User: The target is an SH3 domain-containing protein from Ascaridoidea.

Target sequence: MMTSSENNTSNAEHEIRNDDKTKQICRVLYDFNANADDEITIKAGDCVIIEGRINDDWLYGYTISDKSKTGRFPTTYVTQ

Starting antibody Fv, with heavy (HC) and light (LC) chains each numbered sequentially: VH: EVKLQESGGGLVQPGGSLKLSCATSGFTINDYNMYWVRQTPEKRLEWVAYITWMNGDTYYPDTVKGRFTISRDNAKNTLYLQMSRLKSEDTAMYYCARLEFGQGLSYWGQGTTVTVSS VL: DIVLTQSPSSLSASLGDTITITCHASQNVSKHLSWYQQKPGNIPKLLIYKASKLYTGVPSRFSGSGSGTGFTLTISSLQPEDIATYYCQQDYSDPVTFGGGTKLEIK

Modelled complex:
């Protein structure tokens, strides 16, 4: 379970909008190691907070374990 | 292939109503935030409404709040804009668009023209 | 509401030139500033997001910079297909707003 505030969103230099929107929590199925500046590393067994969908292949969000980093990760590596 | 196509535009008198549709294919509509953006005859772009993925919360600027309603039919993969109490300043080309979250409005339809004139 | 003011409103340049278009936000939008290109008769097309990141398929002669209230779009090595109107857009805070546009003509 996760909530965010506008102040935290404003202080997140890593592309979180000022306004809160609906978010979804999913469990990570497989490890994914970030390969680019806009990707984040996720670990199997962790939970991710999904802020939105980029496209069919990529979601955007952050892990509960490290809320300071946001970015994209593969859609098929998490369960909904 | 992602496709968006607006329809339902036309000529309407001030105070009238009109409902726009945006047929989509190549994606599941409630997986994405969906937008209506209009372009005035002076070529200015103006956000009109968006509906959020998943729970479908809706948002509007003050210029249309209370007059316009965005909605979607997930089974038909179609986005709508219900417009009421139309004014001459609502005359524009109306686009639907899909947000790639964290990026921008990457996919746009071709637009449908609404003309509000006596 | 956050007002985006673009400058210039129009400009004319020669093929091969480098040009810069500016966008000033009335309030801090951090890096939540994107640029759109609209060629004559066409729909808008996303070029730049998060102030400086190129959208997929956009030529590297397009670049963006800035943060807070001051932003620039730079187009180097102007090509004939760059004839368009360019819009900045912020989505930091609702209402989402666009700049007034910059019309680019070549020659």
């Amino acid at each position: 379970m996760m909530t965010s505030s506008e102040n935290n969103t404003s202080n997140a230099e890593h592309e979180i909008r000022n306004d809160d929107k609906t978010k979804q929590i999913c469990r990570v199925l497989y490890d994914f190691n970030a390969n680019a500046d806009d990707e984040i590393t996720i670990k199997a067994g962790d939970c991710v907070i999904i802020e939105g969908r980029i496209n069919d292949d990529w979601l955007y969000g952050y892990t509960i374990s490290d809320k300071s980093k946001t970015g994209r990760f593969p859609t098929t590596y998490v369960t909904q | 292939e992602v496709k968006l196509q607006e329809s339902g535009g036309g000529l309407v008198q001030p105070g009238g109503s009109l409902k726009l549709s945006c047929a989509t294919s190549g994606f599941t509509i409630n997986d994405y935030n969906m937008y209506w953006v209009r372009q005035t005859p002076e070529k200015r772009l103006e956000w009109v409404a968006y509906i959020t993925w998943m729970n479908g919360d809706t948002y509007y600027p003050d210029t249309v709040k209370g007059r316009f309603t965005i909605s979607r039919d997930n089974a038909k993969n179609t986005l709508y804009l219900q417009m009421s109490r139309l004014k001459s300043e609502d005359t524009a080309m109306y686009y639907c668009a899909r947000l790639e979250f964290g990026q921008g409005l990457s996919y746009w339809g071709q637009g449908t023209t609404v003309t509000v004139s006596s | 509401d956050i007002v985006l003011t673009q400058s210039p409103s129009s400009l004319s340049a020669s093929l091969g030139d480098t040009i810069t278009i500016t966008c000033h936000a009335s309030q801090n939008v951090s890096k939540h500033l994107s640029w759109y290109q609209q060629k004559p008769g066409n729909i808008p097309k996303l070029l730049i997001y998060k102030a400086s990141k190129l959208y997929t398929g956009v030529p590297s002669r397009f670049s963006g910079s800035g943060s807070g209230t001051g932003f620039t779009l730079t187009i180097s090595s102007l090509q004939p297909e760059d004839i368009a109107t360019y819009y900045c857009q912020q989505d930091y805070s609702d209402p989402v707003t666009f700049g007034g546009g910059t019309k680019l003509e070549i020659k």

Reply: All structures and outcomes here come from computation, not from experiment.

User: Does HC F101Y improve affinity for the target?

Reply: No, predicted affinity drops. The edit adds a hydroxyl to an aromatic ring in CDR-H3. Neither version settles into a reliable pose, so no contact explains the drop, and the starting design remains the parent sequence.

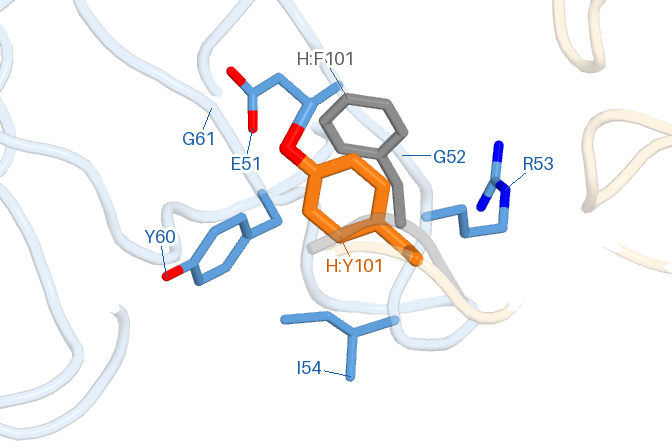
HC F101Y near target E51, R53 and Y60, with the old side chain gray, the new one orange and target residues blue. The close-ups each come from a single predicted structure, whose polar contacts are dashed; the description keeps to bonds found in a majority of the models.

User: How does a design with HC F101W, LC K50Y and LC Y92I rank against the parent sequence?

Reply: Below it in predicted binding. CDR-H3 gains a larger ring, CDR-L2 loses a positive charge and CDR-L3 loses an aromatic. The pose stays uncertain, and no single edit can be blamed.

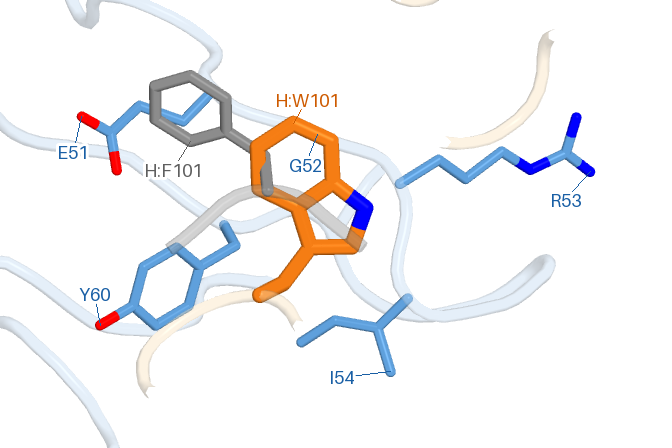
HC F101W near target E51, R53 and Y60.

User: Say we put in HC L99I. Gain, loss or no real change?

Reply: A predicted loss. This only moves a branch in a hydrophobic CDR-H3 side chain, and there is no dependable interface to show why that matters.

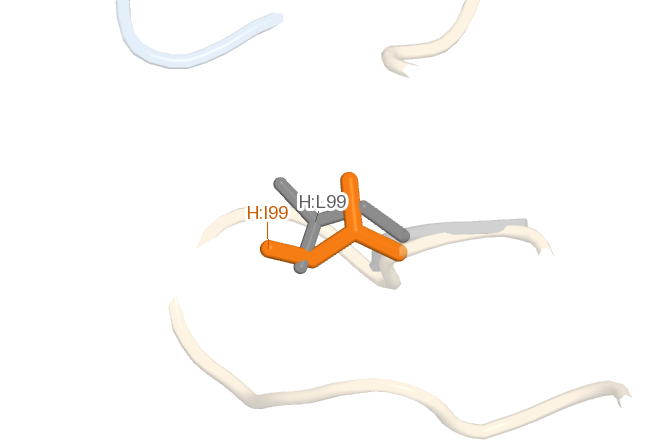
HC L99I, with the old binder laid onto the new pose and no target residue close enough to draw.

User: What happens to binding with HC F101T, LC Y92L and LC D94A?

Reply: Modelled binding decreases. Two rings and a negative charge disappear from the CDR3 loops together, and the antibody still has no clear placement on the target.

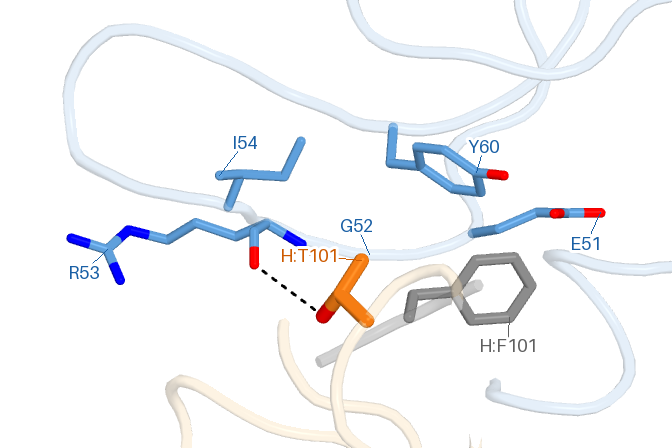
HC F101T near target E51, R53 and Y60.

User: Do HC Y50R, HC F101I and LC S93R improve affinity?

Reply: No, computed affinity falls. CDR-H2 and CDR-L3 each gain an arginine, while CDR-H3 trades a ring for a branched side chain. Arginines can pair with acidic residues, but no trustworthy pose emerges to show such pairing.

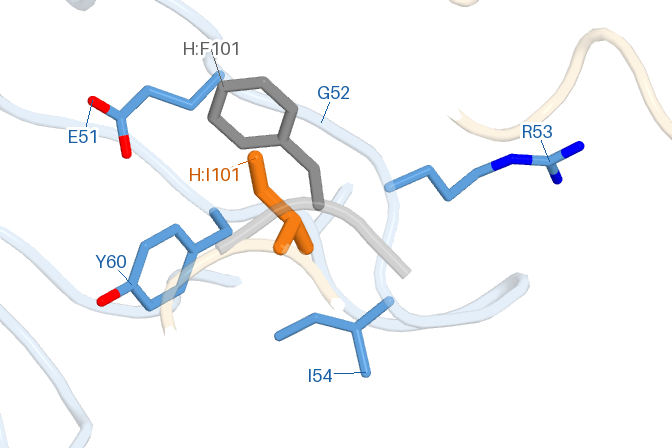
HC F101I near target E51, R53 and Y60.

User: Where does a design with HC D31V, HC N33R and HC E100I rank?

Reply: Below the parent sequence, by prediction. Hydrophobic residues replace acids in CDR-H1 and CDR-H3, and CDR-H1 gains an arginine. This makes the surface more positive without resolving how it docks.

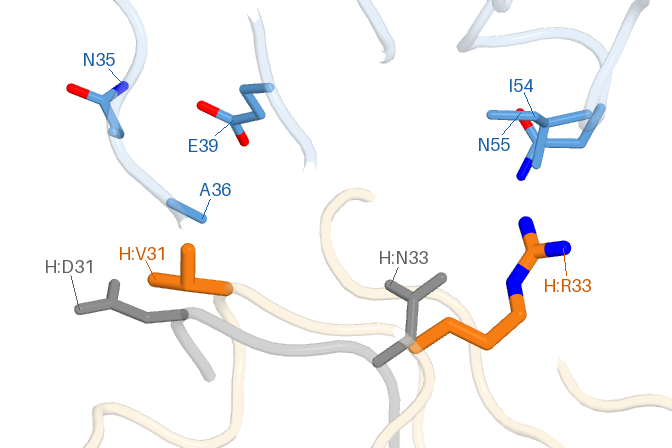
HC D31V and N33R near target E39, I54 and N55, with the old binder laid onto the new pose.

User: Suppose we make HC Y59F, HC F101Y and HC G102D. Gain or loss?

Reply: An expected loss. CDR-H2 loses a hydroxyl, while CDR-H3 gains one and swaps a flexible glycine for an acid. With docking still uncertain, the cause is unclear.

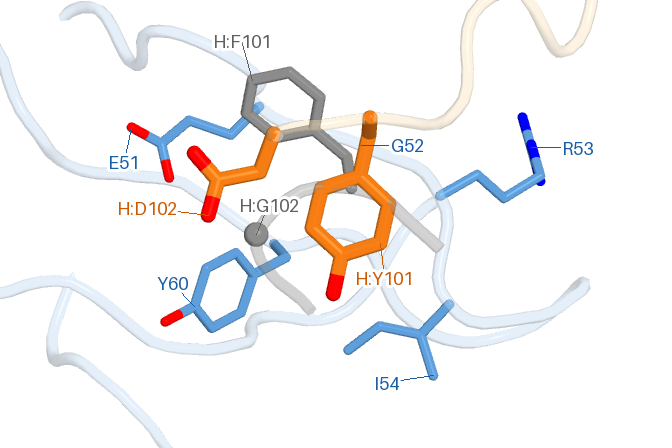
HC F101Y and G102D near target E51, R53 and Y60.

User: What do HC D31P, HC Y32S and HC T52I do to binding?

Reply: Predicted binding weakens. CDR-H1 takes a rigid proline and loses a ring, and CDR-H2 becomes more hydrophobic. Again there are no reliable contacts to compare.

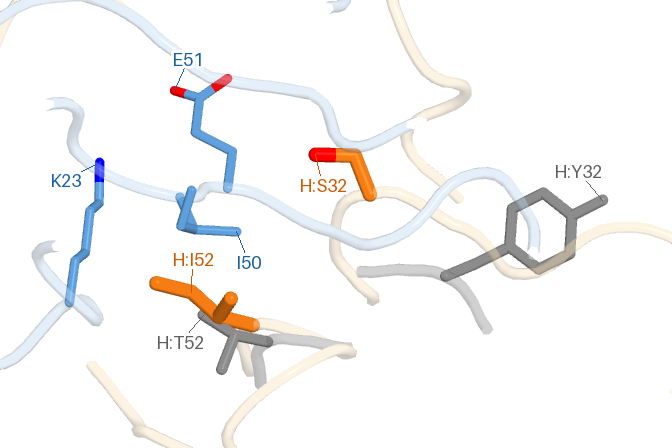
HC Y32S and T52I near target K23, I50 and E51, with the old binder laid onto the new pose.

User: Does LC D94I raise affinity?

Reply: No, modelled affinity drops. A hydrophobic side chain replaces an acid in CDR-L3, but the pose is too uncertain to assign either one a partner.

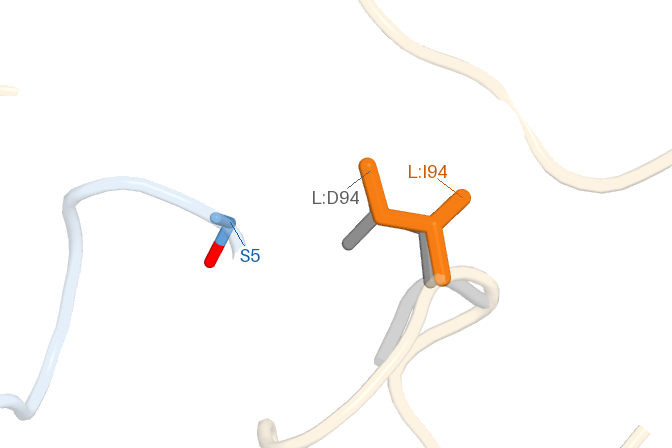
LC D94I near target S5, with the old binder laid onto the new pose.

User: How does LC D91N rank against the parent sequence?

Reply: Lower in computed binding. The edit removes a CDR-L3 charge while keeping nearly the same shape, and the binding mode remains undefined.

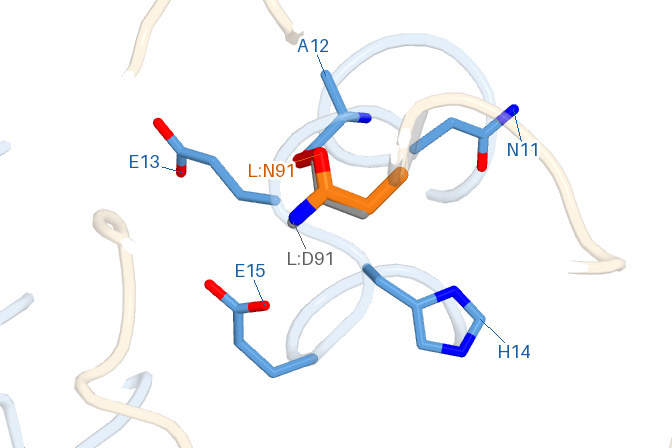
LC D91N near target E13, H14 and E15, with the old binder laid onto the new pose.

User: Say we introduce HC Y32W. Gain, loss or neither?

Reply: A predicted loss. Tryptophan enlarges this CDR-H1 aromatic and removes its hydroxyl, without yielding a credible pose. The starting design is still the parent sequence.

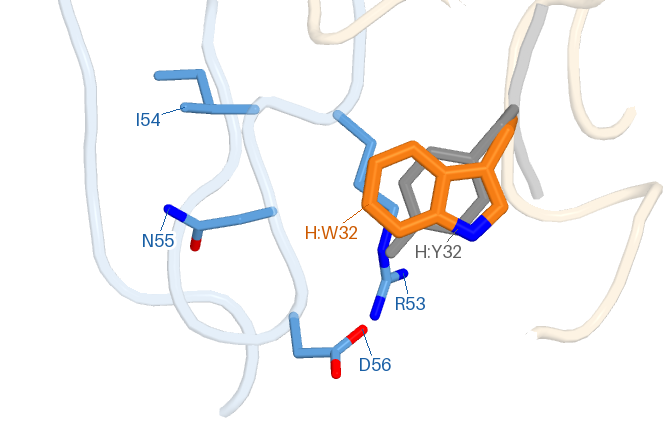
HC Y32W near target R53, N55 and D56.

User: What happens to binding with HC Q103Y?

Reply: Predicted binding increases greatly, and a well-defined pose appears. With glutamine at this CDR-H3 position, no contacts could be assigned. Tyrosine hydrogen-bonds to target D38 and packs against target I54. It plausibly anchors the loop by offering both a flat surface for the hydrophobic strand residue and a polar tip for the acidic loop residue. This design becomes the parent sequence.

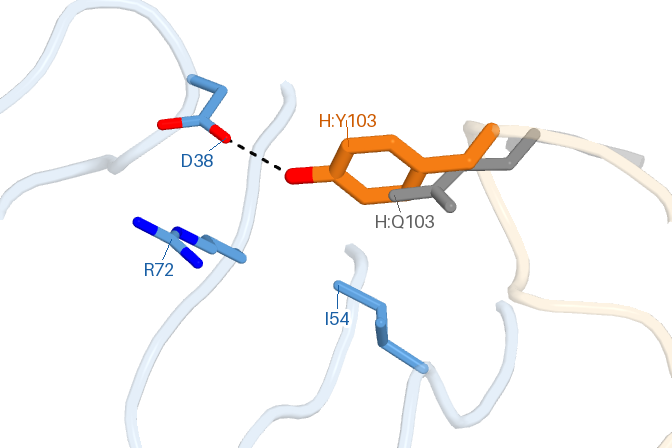
HC Q103Y near target D38, I54 and R72.

User: Do HC D31N, HC M54F and LC Y92Q improve affinity?

Reply: No, expected affinity drops. HC 31 packs against target R53 either way, though asparagine lacks the complementary charge. In CDR-H2, HC F54 keeps methionine's contacts with target T22 and Q24 and adds K23. LC Y92 grazes target R17, while glutamine grazes I16, R17 and N18. Elsewhere, LC K53 loses its salt bridge to target D37, which may outweigh the added packing. The edits cannot be judged separately, and none is kept.

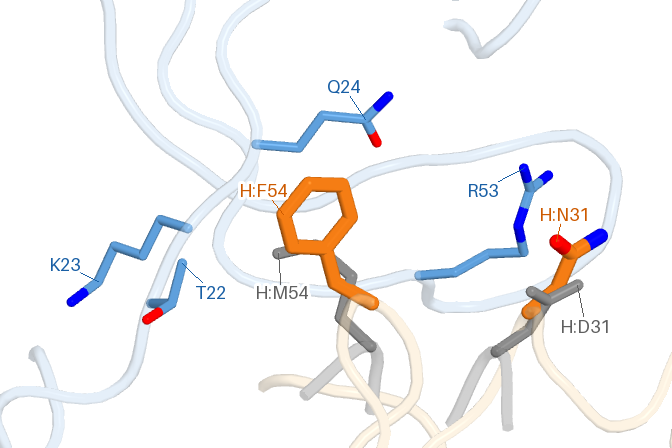
HC M54F and D31N near target T22, K23, Q24 and R53.

User: How does a design with HC G26P, HC M54I and LC P95S rank?

Reply: Above the parent sequence in predicted binding, and all three edits carry forward. HC I54 packs against target T22, K23 and Q24, adding K23 to methionine's contacts. Phenylalanine reached the same residues in a design that fared worse, so that contact alone does not explain the gain. In CDR-H1, HC P26 gives up glycine's faint touch on target D56, and LC 95 in CDR-L3 has no lasting contact either way. The pose shifts, so adding one proline and removing another may act through loop shape.

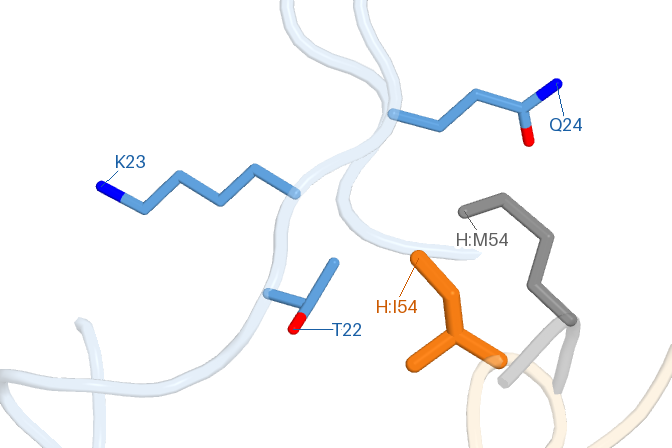
HC M54I near target T22, K23 and Q24.

User: Suppose we add HC L99T, LC S30D and LC D94N. Gain or loss?

Reply: A large predicted loss, and the pose becomes unreliable. In the parent sequence, HC L99 only brushes target R53, LC D94 brushes target N18, and LC S30 in CDR-L1 hydrogen-bonds to target E15. Aspartate at LC 30 could repel that glutamate, although either other edit might contribute. The parent sequence stays.

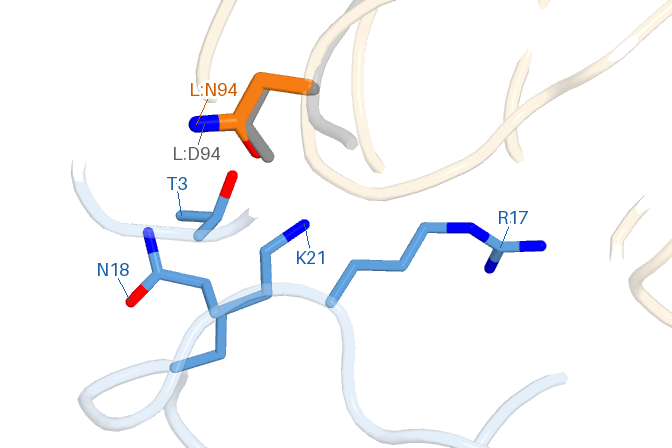
LC D94N near target R17, N18 and K21, with the variant laid onto the earlier design's pose.

User: What does HC Y32I do to binding?

Reply: Modelled binding decreases sharply, so the edit is dropped. HC Y32 packs against target R53 and N55 and hydrogen-bonds to the backbone of target D56. With isoleucine, no dependable pose remains. Tyrosine's flat ring and hydroxyl probably suit this polar end of the strand, where isoleucine offers neither. The earlier tryptophan and serine designs also fared worse, though without a clear pose, and serine came with other edits.

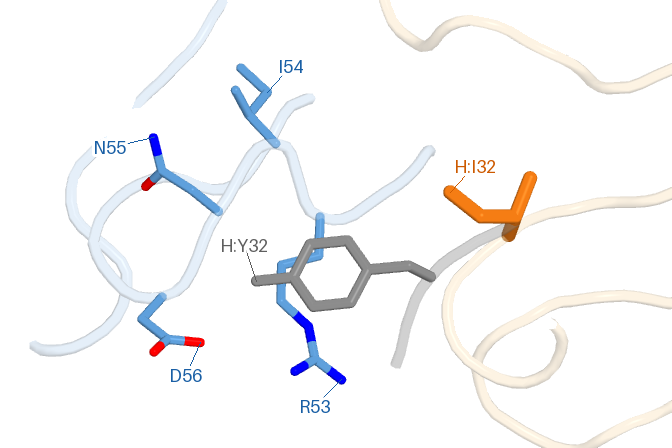
HC Y32I near target R53, N55 and D56.

User: Do HC F101T, HC S106T and LC Y92K improve affinity?

Reply: Yes, predicted affinity improves, and this becomes the parent sequence. Like phenylalanine, HC T101 packs against target E51, G52 and Y60 and makes a backbone-to-backbone hydrogen bond with target R53. It also adds a hydrogen bond from its hydroxyl to the R53 backbone. HC 106 in CDR-H3 makes no stable contact before or after, and LC K92 gives up tyrosine's glancing contacts near the target's N-terminus. The pose shifts, costing LC H32 its packing on target E15 and LC D91 its salt bridge to target R17.

The extra hydrogen bond may help, but nothing isolates it. HC F101T also appeared in a design that fared worse, with different companion edits and without HC Y103, so any benefit seems to depend on context.

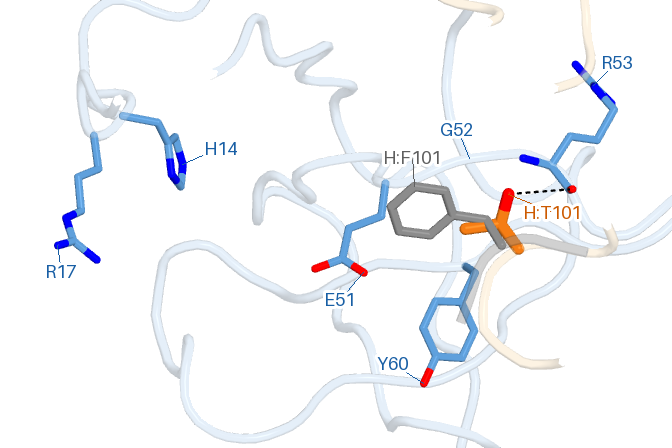
HC F101T near target E51, G52, R53 and Y60.

User: How does HC D31V alone rank against the parent sequence?

Reply: About level in computed binding. Aspartate only skims target R53, whereas valine packs against it. The pose shifts, and HC Y32 gains a hydrogen bond to target D56. Losing a negative charge near the arginine may offset those additions. The edit is not kept.

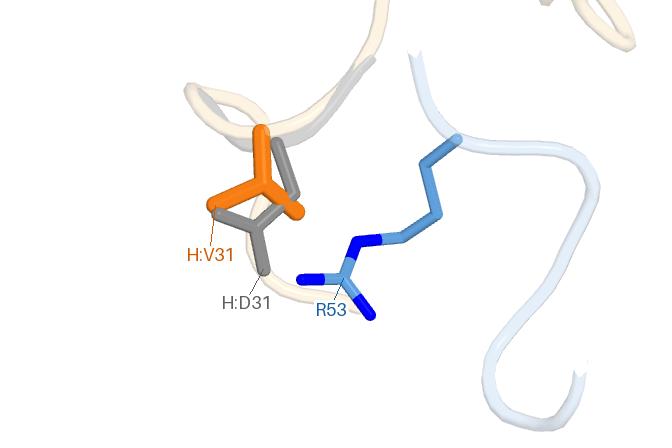
HC D31V near target R53, with the old binder laid onto the new pose.

User: Which design is best overall, and what does this target want from a binder?

Reply: The best carries HC G26P, M54I, F101T, Q103Y and S106T, with LC Y92K and P95S. It has a well-defined modelled interface and is predicted to bind far better than the starting design.

Final sequence: VH: EVKLQESGGGLVQPGGSLKLSCATSPFTINDYNMYWVRQTPEKRLEWVAYITWINGDTYYPDTVKGRFTISRDNAKNTLYLQMSRLKSEDTAMYYCARLETGYGLTYWGQGTTVTVSS VL: DIVLTQSPSSLSASLGDTITITCHASQNVSKHLSWYQQKPGNIPKLLIYKASKLYTGVPSRFSGSGSGTGFTLTISSLQPEDIATYYCQQDKSDSVTFGGGTKLEIK

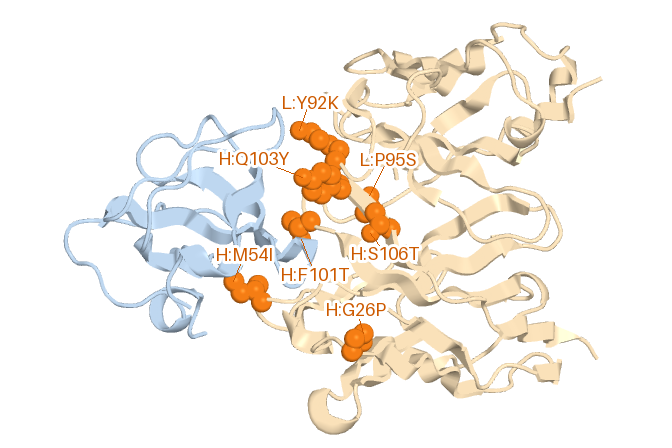
The whole final complex, with the target pale blue, the binder pale orange and side chains that differ from the start as orange spheres.

The predictions favor a heavy-chain grip on the target strand from I50 to N55. The clearest support is for two tyrosines: HC Y103, joining target D38 and I54, and HC Y32, lying against target R53 and N55. Between them, HC T101 supplies a small polar side chain that bonds to the strand's backbone, although phenylalanine also fits there. HC R98 hydrogen-bonds to the backbone of target I54, and HC E100 packs against that residue.

In CDR-H2, the large ring of HC W53 covers target Q24, I50, E51 and G52 and hydrogen-bonds to the E51 backbone. Hydrophobic HC I54 rests on target T22 and K23, and polar HC N55 hydrogen-bonds to target T22. LC K50 adds a hydrogen bond to target Y60. Most of these supporting residues are never varied alone, so their preferences are less certain.

The predictions argue against replacing HC Y32 and, more tentatively, against an acid at LC 30. Light-chain contacts with the target's N-terminal stretch appear partly dispensable, and extra packing at HC 31 brings no clear benefit. They favor side chains that combine packing with a hydrogen bond along the target strand.